Nanobody substitutions against a FeoA-like domain protein

Target, a ferrous iron transporter FeoA-like domain-containing protein from Eubacteriales: MYYAKDGQQYIVTQAPQVGILKSLGIVENAVIQKQLTYRMGGPVLLRIDSCEIAIGKDFAEKIMVRG

Starting nanobody (VHH): QVQLVESGGGPVEAGGSLRLSCAASGRDFSRANMAWFRQAPGKEREFLSVLPWEYDIASIADSVKGRFTMSRDPAKITVYLQMNGLKPEDTAVYYCAAISPDPSLSLYSPEAYDDWGQGTQVTVSS

Predicted starting complex, target first:
């Protein structure tokens, strides 16, 4: 998802099996809205429901999505 | 067992600012996910923000984005909620909460949190 186009809705196809991502709703088949990737290796900003989530590059690269 | 004590609440005029603090004591708290919730009269507890202890991840509710900022003091087991641009609608009891690393529950849900402070009242006058 780190390299996915900004401003679009995606479906998560794979995510790291770590509890914090699961607890935030970042799991297989989750619907997310990607807002943007900050430049210079910064985090990804996304929304799930009414909450904004900032995710560092290392995790964001491991979250796979489809449009 | 973790002990959480909120402070910094009180009356404030609309447009004003407050900084809430949550002091934590007890073993294993350095690995807890820390969160802020609030509960307005007659409403359910509302998720505001969570700051995981270990990961480069943060979440904040849209209702307070841009006005509220959660932070952690890395030298202390203390988290803060900086509240700016306060509105009468922000009137509520503000709670600090902590969870041990158990991934089975949603961090947006109060049911995921085992440790709660007593709450601090924030009252925003118009």
């Amino acid at each position: 998802m780190y390299y996915a186009k900004d401003g679009q809705q995606y479906i998560v196809t794979q995510a790291p099996q770590v509890g914090i991502l699961k607890s935030l709703g970042i799991v297989e088949n989750a619907v997310i809205q990607k807002q943007l990737t900050y430049r210079m290796g910064g985090p990804v900003l996304l929304r799930i429901d009414s909450c904004e989530i900032a995710i560092g590059k290392d995790f964001a690269e491991k979250i796979m999505v489809r449009g | 067992q973790v002990q959480l004590v909120e402070s910094g609440g009180g009356p404030v005029e609309a447009g004003g600012s407050l900084r809430l603090s949550c002091a934590a004591s007890g073993r294993d708290f350095s690995r807890a996910n820390m969160a802020w919730f609030r509960q307005a009269p007659g409403k359910e507890r509302e998720f505001l923000s969570v700051l995981p202890w270990e990961y480069d991840i943060a979440s904040i509710a849209d209702s307070v984005k841009g006005r509220f900022t959660m932070s952690r003091d890395p030298a202390k087991i203390t988290v803060y909620l900086q509240m700016n641009g306060l509105k009468p609608e922000d009137t509520a009891v503000y709670y600090c909460a902590a969870i041990s690393p158990d991934p089975s529950l949603s961090l947006y849900s109060p049911e995921a949190y085992d440790d709660w402070g007593q709450g601090t009242q924030v009252t925003v006058s118009s």

The site combines a strand with a largely hydrophobic helical patch. Binder Asp56, Ala58, Ile60 and Asp62 pair backbone to backbone with target Gly56, Ala54, Glu52 and Ser50, while binder Asp62 and Lys65 form salt bridges to target Arg47 and Glu52. CDR2 and CDR3 cover the helical patch at target Ile20, Leu21, Ser23, Leu24 and Phe59.

Numbering is sequential along each chain, not by an antibody scheme, and residues are the binder's unless assigned to the target. Each candidate derives from the template, the best design so far. All structures are models, and every effect on binding comes from a computed score rather than an experiment.

1. P52V/S106I/Y108D underperforms in silico. In the template, Pro52 rests on target Ile20, Ser106 grazes target Ser23, and Tyr108 covers target Leu24 and Cys51 while hydrogen bonding to that leucine's backbone. The candidate cannot be placed reliably. A carboxylate may suit this nonpolar surface poorly, but the substitutions cannot be judged separately.

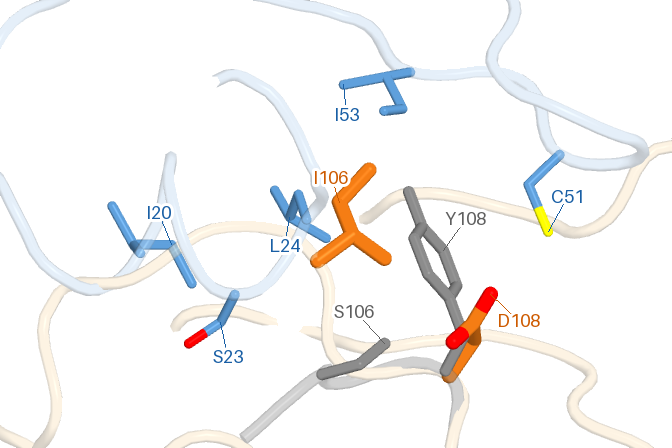
Y108D and S106I laid onto the template's pose near target Ser23, Leu24 and Cys51, with old side chains gray, new ones orange and target residues blue. These views use one predicted model apiece and draw its polar contacts as dashes; the description keeps to bonds found in a majority of the models.

2. L107I/Y108R is predicted to be neutral, and the template stays. Ile107 keeps leucine's packing against target Ile20, Ser23 and Leu24 and its backbone bond to the serine. Arg108 gives up target Leu24 but still meets target Cys51 and forms a salt bridge with target Asp49, possibly an even trade.

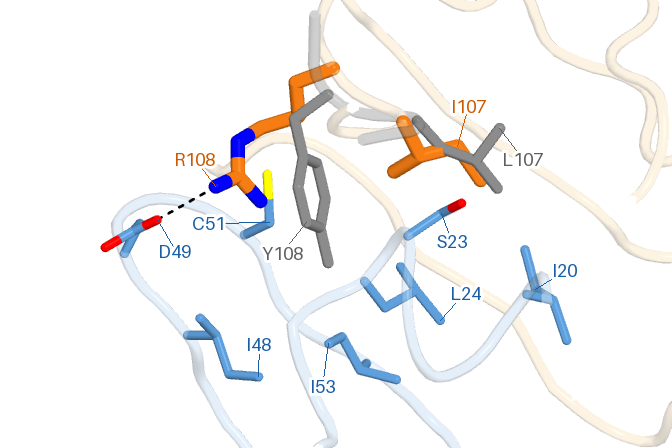
Y108R and L107I with target Ile20, Ser23, Leu24, Asp49 and Cys51.

3. Y55W/L105H/L107N is expected to reduce affinity. Before the change, Tyr55 lies against target Ile20 and Phe59, the Leu105 backbone bonds to target Ser23, and Leu107 covers the helical patch. No dependable arrangement emerges afterward. Tryptophan's bulk or asparagine's polarity could each disturb this hydrophobic region.

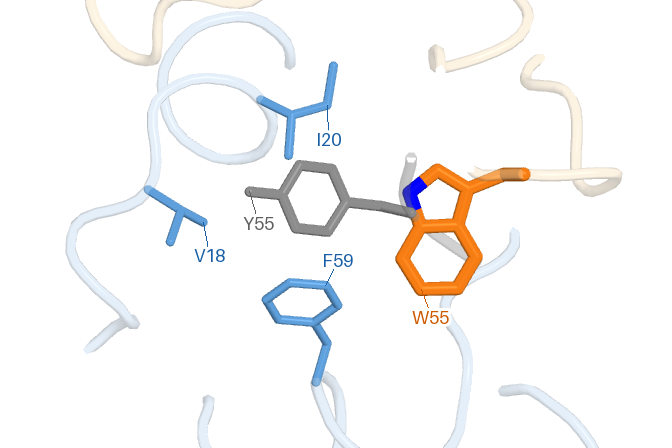
Y55W laid onto the template's pose beside target Val18, Ile20 and Phe59.

4. D102E/Y108H is superior by the score and becomes the template. The smaller His108 ring retains the packing against target Leu24 and Cys51, though tyrosine's hydrogen bond goes. Neither acid at 102 has a steady target partner. That bond therefore seems dispensable, but the contacts do not explain the gain.

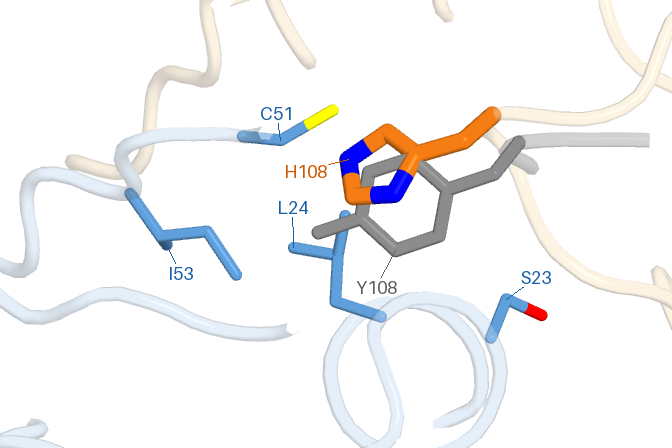
Y108H with target Ser23, Leu24, Cys51 and Ile53.

5. A58S/S100T/L105K is expected to enhance affinity and is carried forward. Ser58 preserves the backbone pairing with target Ala54, and residue 100 makes no lasting contact in either form. Leu105 only brushes target Ser23 in the template, whereas Lys105 bonds to it through the backbone. This may reflect a better-placed loop, since the new charge finds no salt bridge.

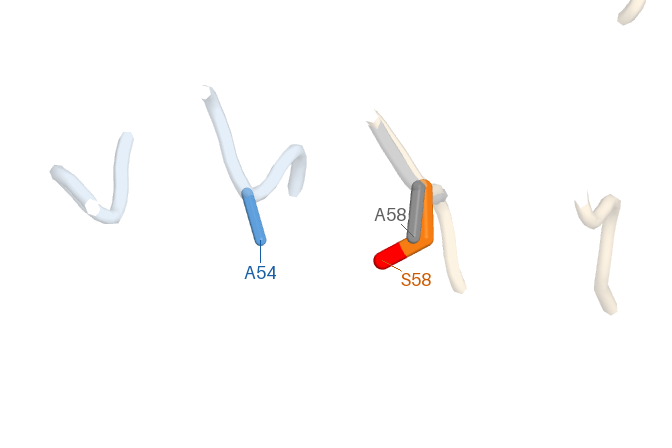
A58S beside target Ala54.

6. S104L/S106P/L107F is predicted to be strongly deleterious. Phe107 keeps its hold on target Ser23 and Leu24 but leaves target Ile20 for Cys51, while His108 loses target Leu24 and Cys51. The larger ring plausibly displaces its neighbor. Leu104 loses a faint contact with target Ser23 that Pro106 keeps, and Lys65 comes near the like charge of target Arg47.

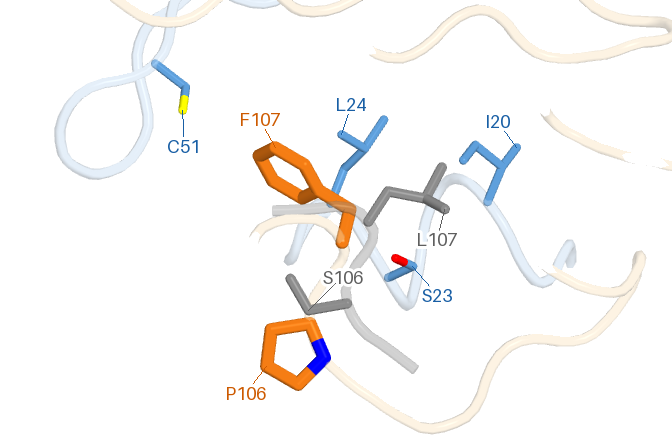
L107F and S106P with target Ile20, Ser23, Leu24 and Cys51.

7. S58L/L107V is inferior by the score. Both positions keep their contacts, and the changes appear elsewhere. Ile57, Ser59 and His108 lose packing against target Ile20, Ile53 and Leu24, respectively, while Tyr55 and Pro103 reach target Val18 and Gly19. The altered side-chain sizes may shift how the binder sits.

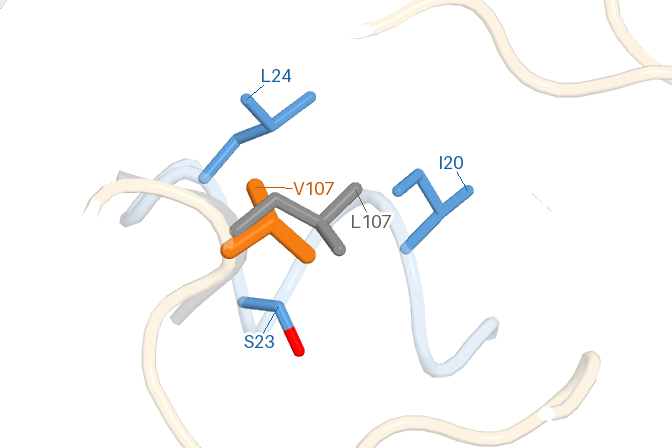
L107V with target Ile20, Ser23 and Leu24.

8. P52A/D56S leaves predicted affinity about the same and is not kept. Ala52 still reaches target Ile20, suggesting that the proline ring is not essential. Ser56 packs less against target Gly56 but preserves the backbone bond, which needs no particular side chain. Pro103 gains target Gly19, while Lys65 approaches the positive charge of target Arg47.

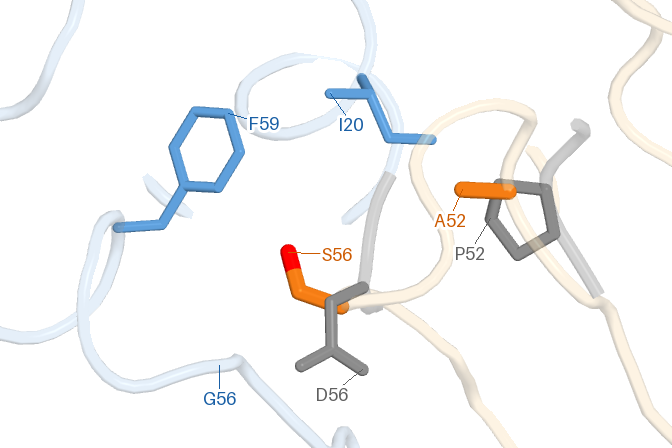
D56S and P52A with target Ile20, Gly56 and Phe59.

9. F29A/P101G outperforms the template in silico and replaces it. Neither position contacts the target steadily, before or after. However, Glu102 now lies against target Gly19 and hydrogen bonds to its backbone. Exchanging a rigid proline for glycine may let the adjacent glutamate reach the helix, although the smaller CDR1 side chain could also contribute.

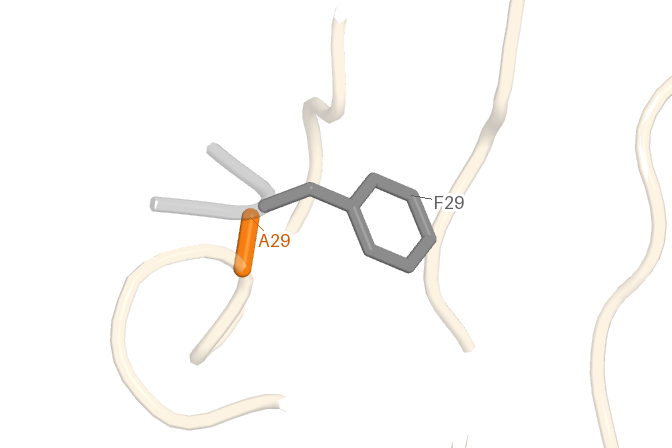
F29A, with no target residue near enough to draw.

10. S58N/L107T is expected to hurt binding. Asn58 maintains the pairing with target Ala54. Thr107 keeps its backbone bond to target Ser23, and both it and Ser106 add hydrogen bonds to that residue, but leucine's packing against target Ile20 and Leu24 disappears. The extra polar contacts may be poor compensation for a larger aliphatic side chain.

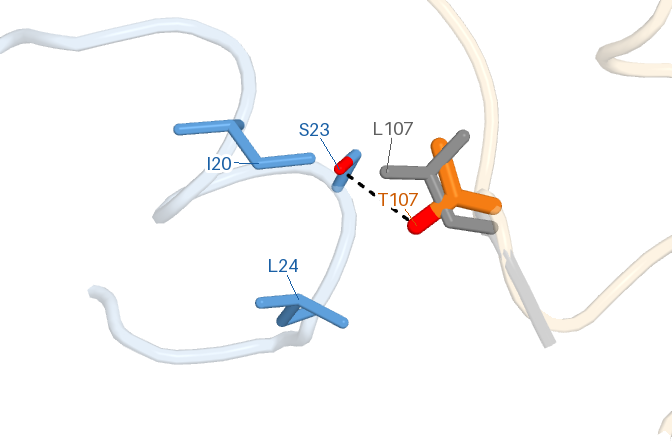
L107T with target Ile20, Ser23 and Leu24.

11. S58G/S59D underperforms by a wide margin in silico. The template's Ser58 and Ser59 bond to the backbone of target Ala54 and Glu52, and the candidate has no trustworthy placement. Glycine may loosen the paired strand, while aspartate cannot ordinarily donate a side-chain hydrogen bond and may repel the target's glutamate.

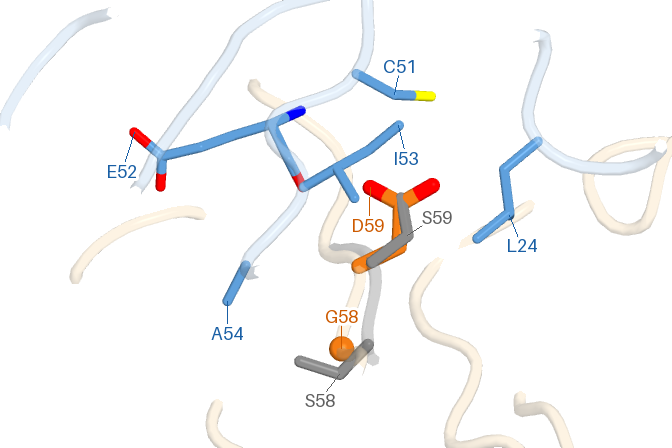
S59D and S58G with target Glu52, Ile53 and Ala54.

12. S106F/L107D is expected to reduce affinity sharply. Ser106 only skims target Ser23 in the template, but Leu107 sits against target Ile20 and Leu24. The new complex is too uncertain to yield contacts. Stripping water from a carboxylate beside these hydrophobic residues is a likely cost, and phenylalanine's bulk may add to it.

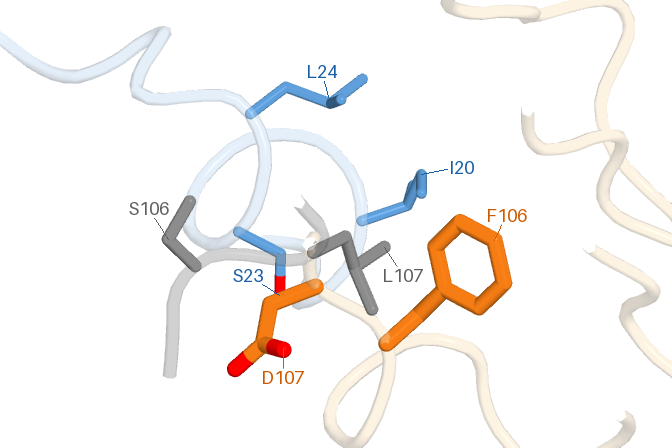
L107D and S106F with target Ile20, Ser23 and Leu24.

13. P52R/S59D/L107V is far inferior by the score. It alters Pro52 and Leu107 on the helical patch as well as Ser59, which bonds to target Glu52, and no reliable binding geometry results. Arginine would put a long, charged group by target Ile20, and aspartate would again face an acid. Either could account for much of the loss.

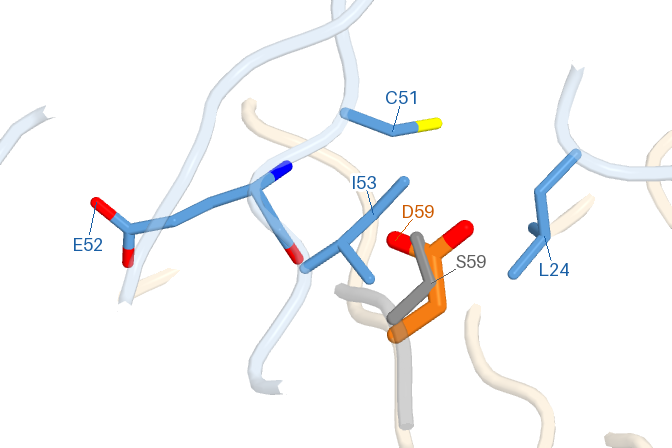
S59D with target Leu24, Cys51, Glu52 and Ile53.

14. P52N/H108Y is expected to hurt considerably. Tyr108 recovers its hydrogen bond to target Leu24 and packs much as histidine does. Asn52 still meets target Ile20, but Asp56 loses its packing against target Gly56. A polar amide facing isoleucine may be unfavorable, and restoring tyrosine may also undo part of candidate 4's gain.

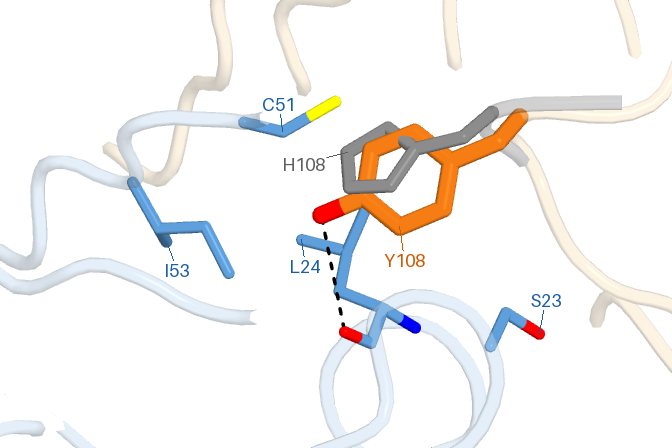
H108Y with target Ser23, Leu24, Cys51 and Ile53.

15. With P52L/S109G the predicted effect is neutral, so the template stands. Leu52 trades proline's packing on target Ile20 for glancing contacts with target Ile20 and Leu24, and residue 109 has no steady partner either way. Ile57 moves from target Leu21 and Phe59 to target Ile55, and Pro103 picks up target Ile20. The hydrophobic gains and losses appear to balance.

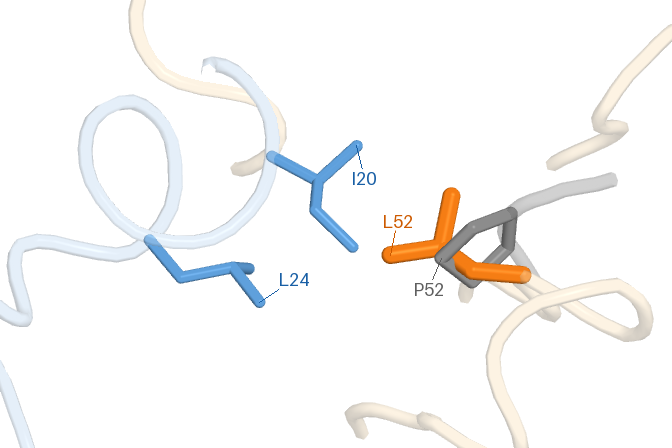
P52L with target Ile20 and Leu24.

16. V50N/Y55R is predicted to be highly deleterious. Arg55 scarcely reaches target Ile20 and Phe59, where tyrosine packs, and Asn50 loses valine's light touch on target Leu24. Ser59 also loses its bond to target Glu52, although His108 gains target Ile53. An aromatic ring probably suits this nonpolar surface better than a flexible cation, but Asn50 may share the blame.

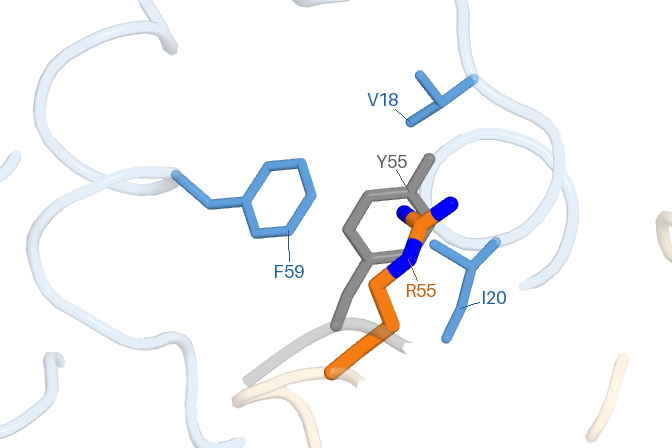
Y55R with target Val18, Ile20 and Phe59.

17. S30D/A112G is predicted to be beneficial and becomes the template. Neither position has a steady target contact before or after. Pro103 stops packing against target Ser23, and Leu107 against target Ile20 and Leu24. These contacts do not explain the improvement, and they caution against treating the leucine's packing as indispensable.

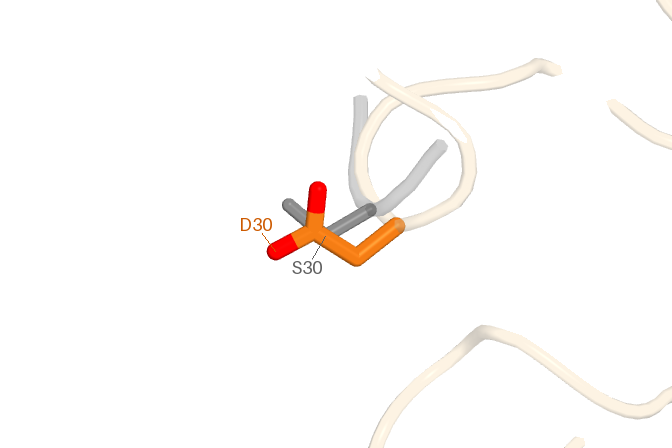
S30D, with no target residue close enough to show.

18. R31K/S104T is level with the template by the score and is set aside. Both substitutions are conservative, preserving a positive charge in CDR1 and a hydroxyl in CDR3. Neither the old nor the new residues engage the target consistently, which fits the lack of effect.

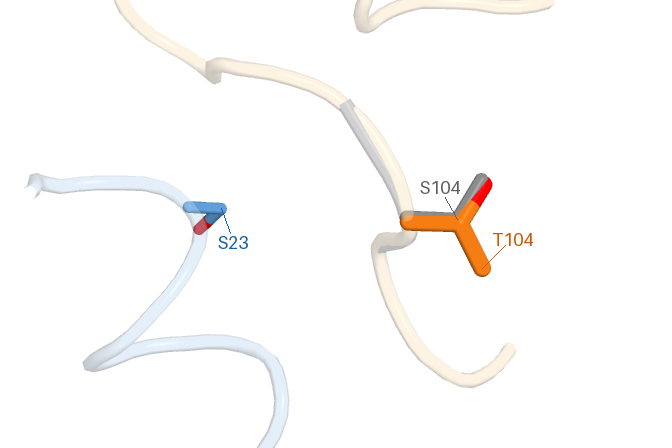
S104T with target Ser23.

19. R31K/I99L/S104T is expected neither to help nor to hurt, and the template is retained. The additional substitution exchanges two aliphatic isomers, and all three positions remain without stable target contacts. Pro103 regains its packing against target Ser23, to no evident advantage.

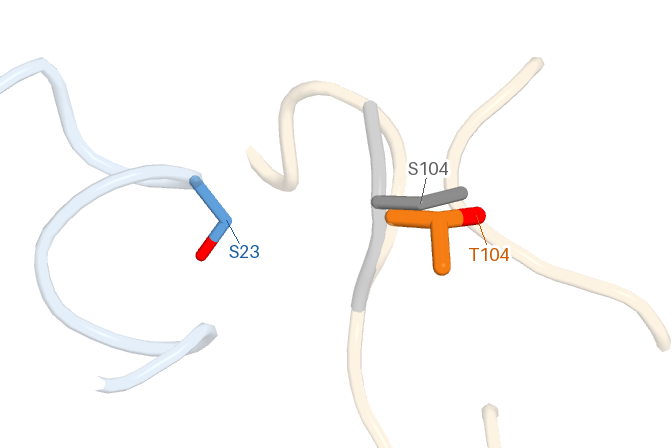
S104T in this candidate, shown with target Ser23.

The best design is candidate 17, which carries F29A/S30D/A58S/S100T/P101G/D102E/L105K/Y108H/A112G. It far outperforms the starting nanobody in silico, and its interface is predicted with moderate confidence.

Final sequence: QVQLVESGGGPVEAGGSLRLSCAASGRDADRANMAWFRQAPGKEREFLSVLPWEYDISSIADSVKGRFTMSRDPAKITVYLQMNGLKPEDTAVYYCAAITGEPSKSLHSPEGYDDWGQGTQVTVSS

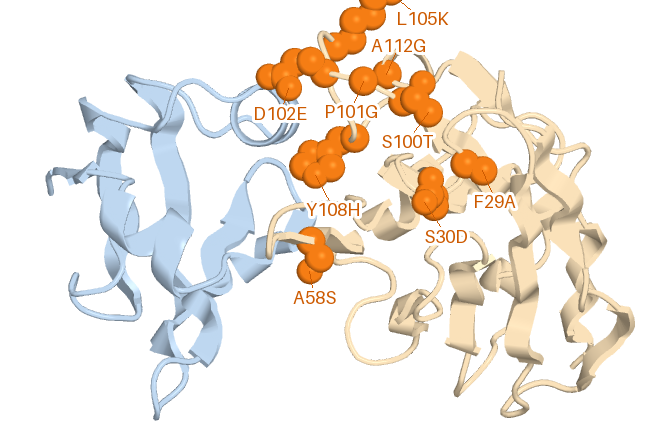
The final complex, with the target pale blue, the binder pale orange and side chains that differ from the start as orange spheres.

The predictions favor a binder whose backbone at 56, 58, 60 and 62 pairs with the target's Ser50 to Gly56 segment. Ser59 adds a hydrogen bond, Asp62 and Lys65 complement target Arg47 and Glu52, and Phe47 covers target Cys51. Alanine or serine suits position 58. Leucine, asparagine or glycine there, and aspartate at 59, occur only in inferior candidates.

Over the helical patch, the models favor aromatic Tyr55, aliphatic Ile57 and proline at 52, where alanine and leucine also appear tolerated. Leucine or isoleucine suits 107, whose backbone bonds to target Ser23. Histidine at 108 fits target Leu24, Cys51 and Ile53, and Glu102, next to Gly101, reaches target Gly19. Some predicted gains come from positions with no direct contact at all.

No substitution is tested alone, so these preferences remain inferences. On that basis, the predictions argue against polar or charged residues at 52 and 107, phenylalanine or valine at 107, arginine at 55, and aspartate at 59 or 108.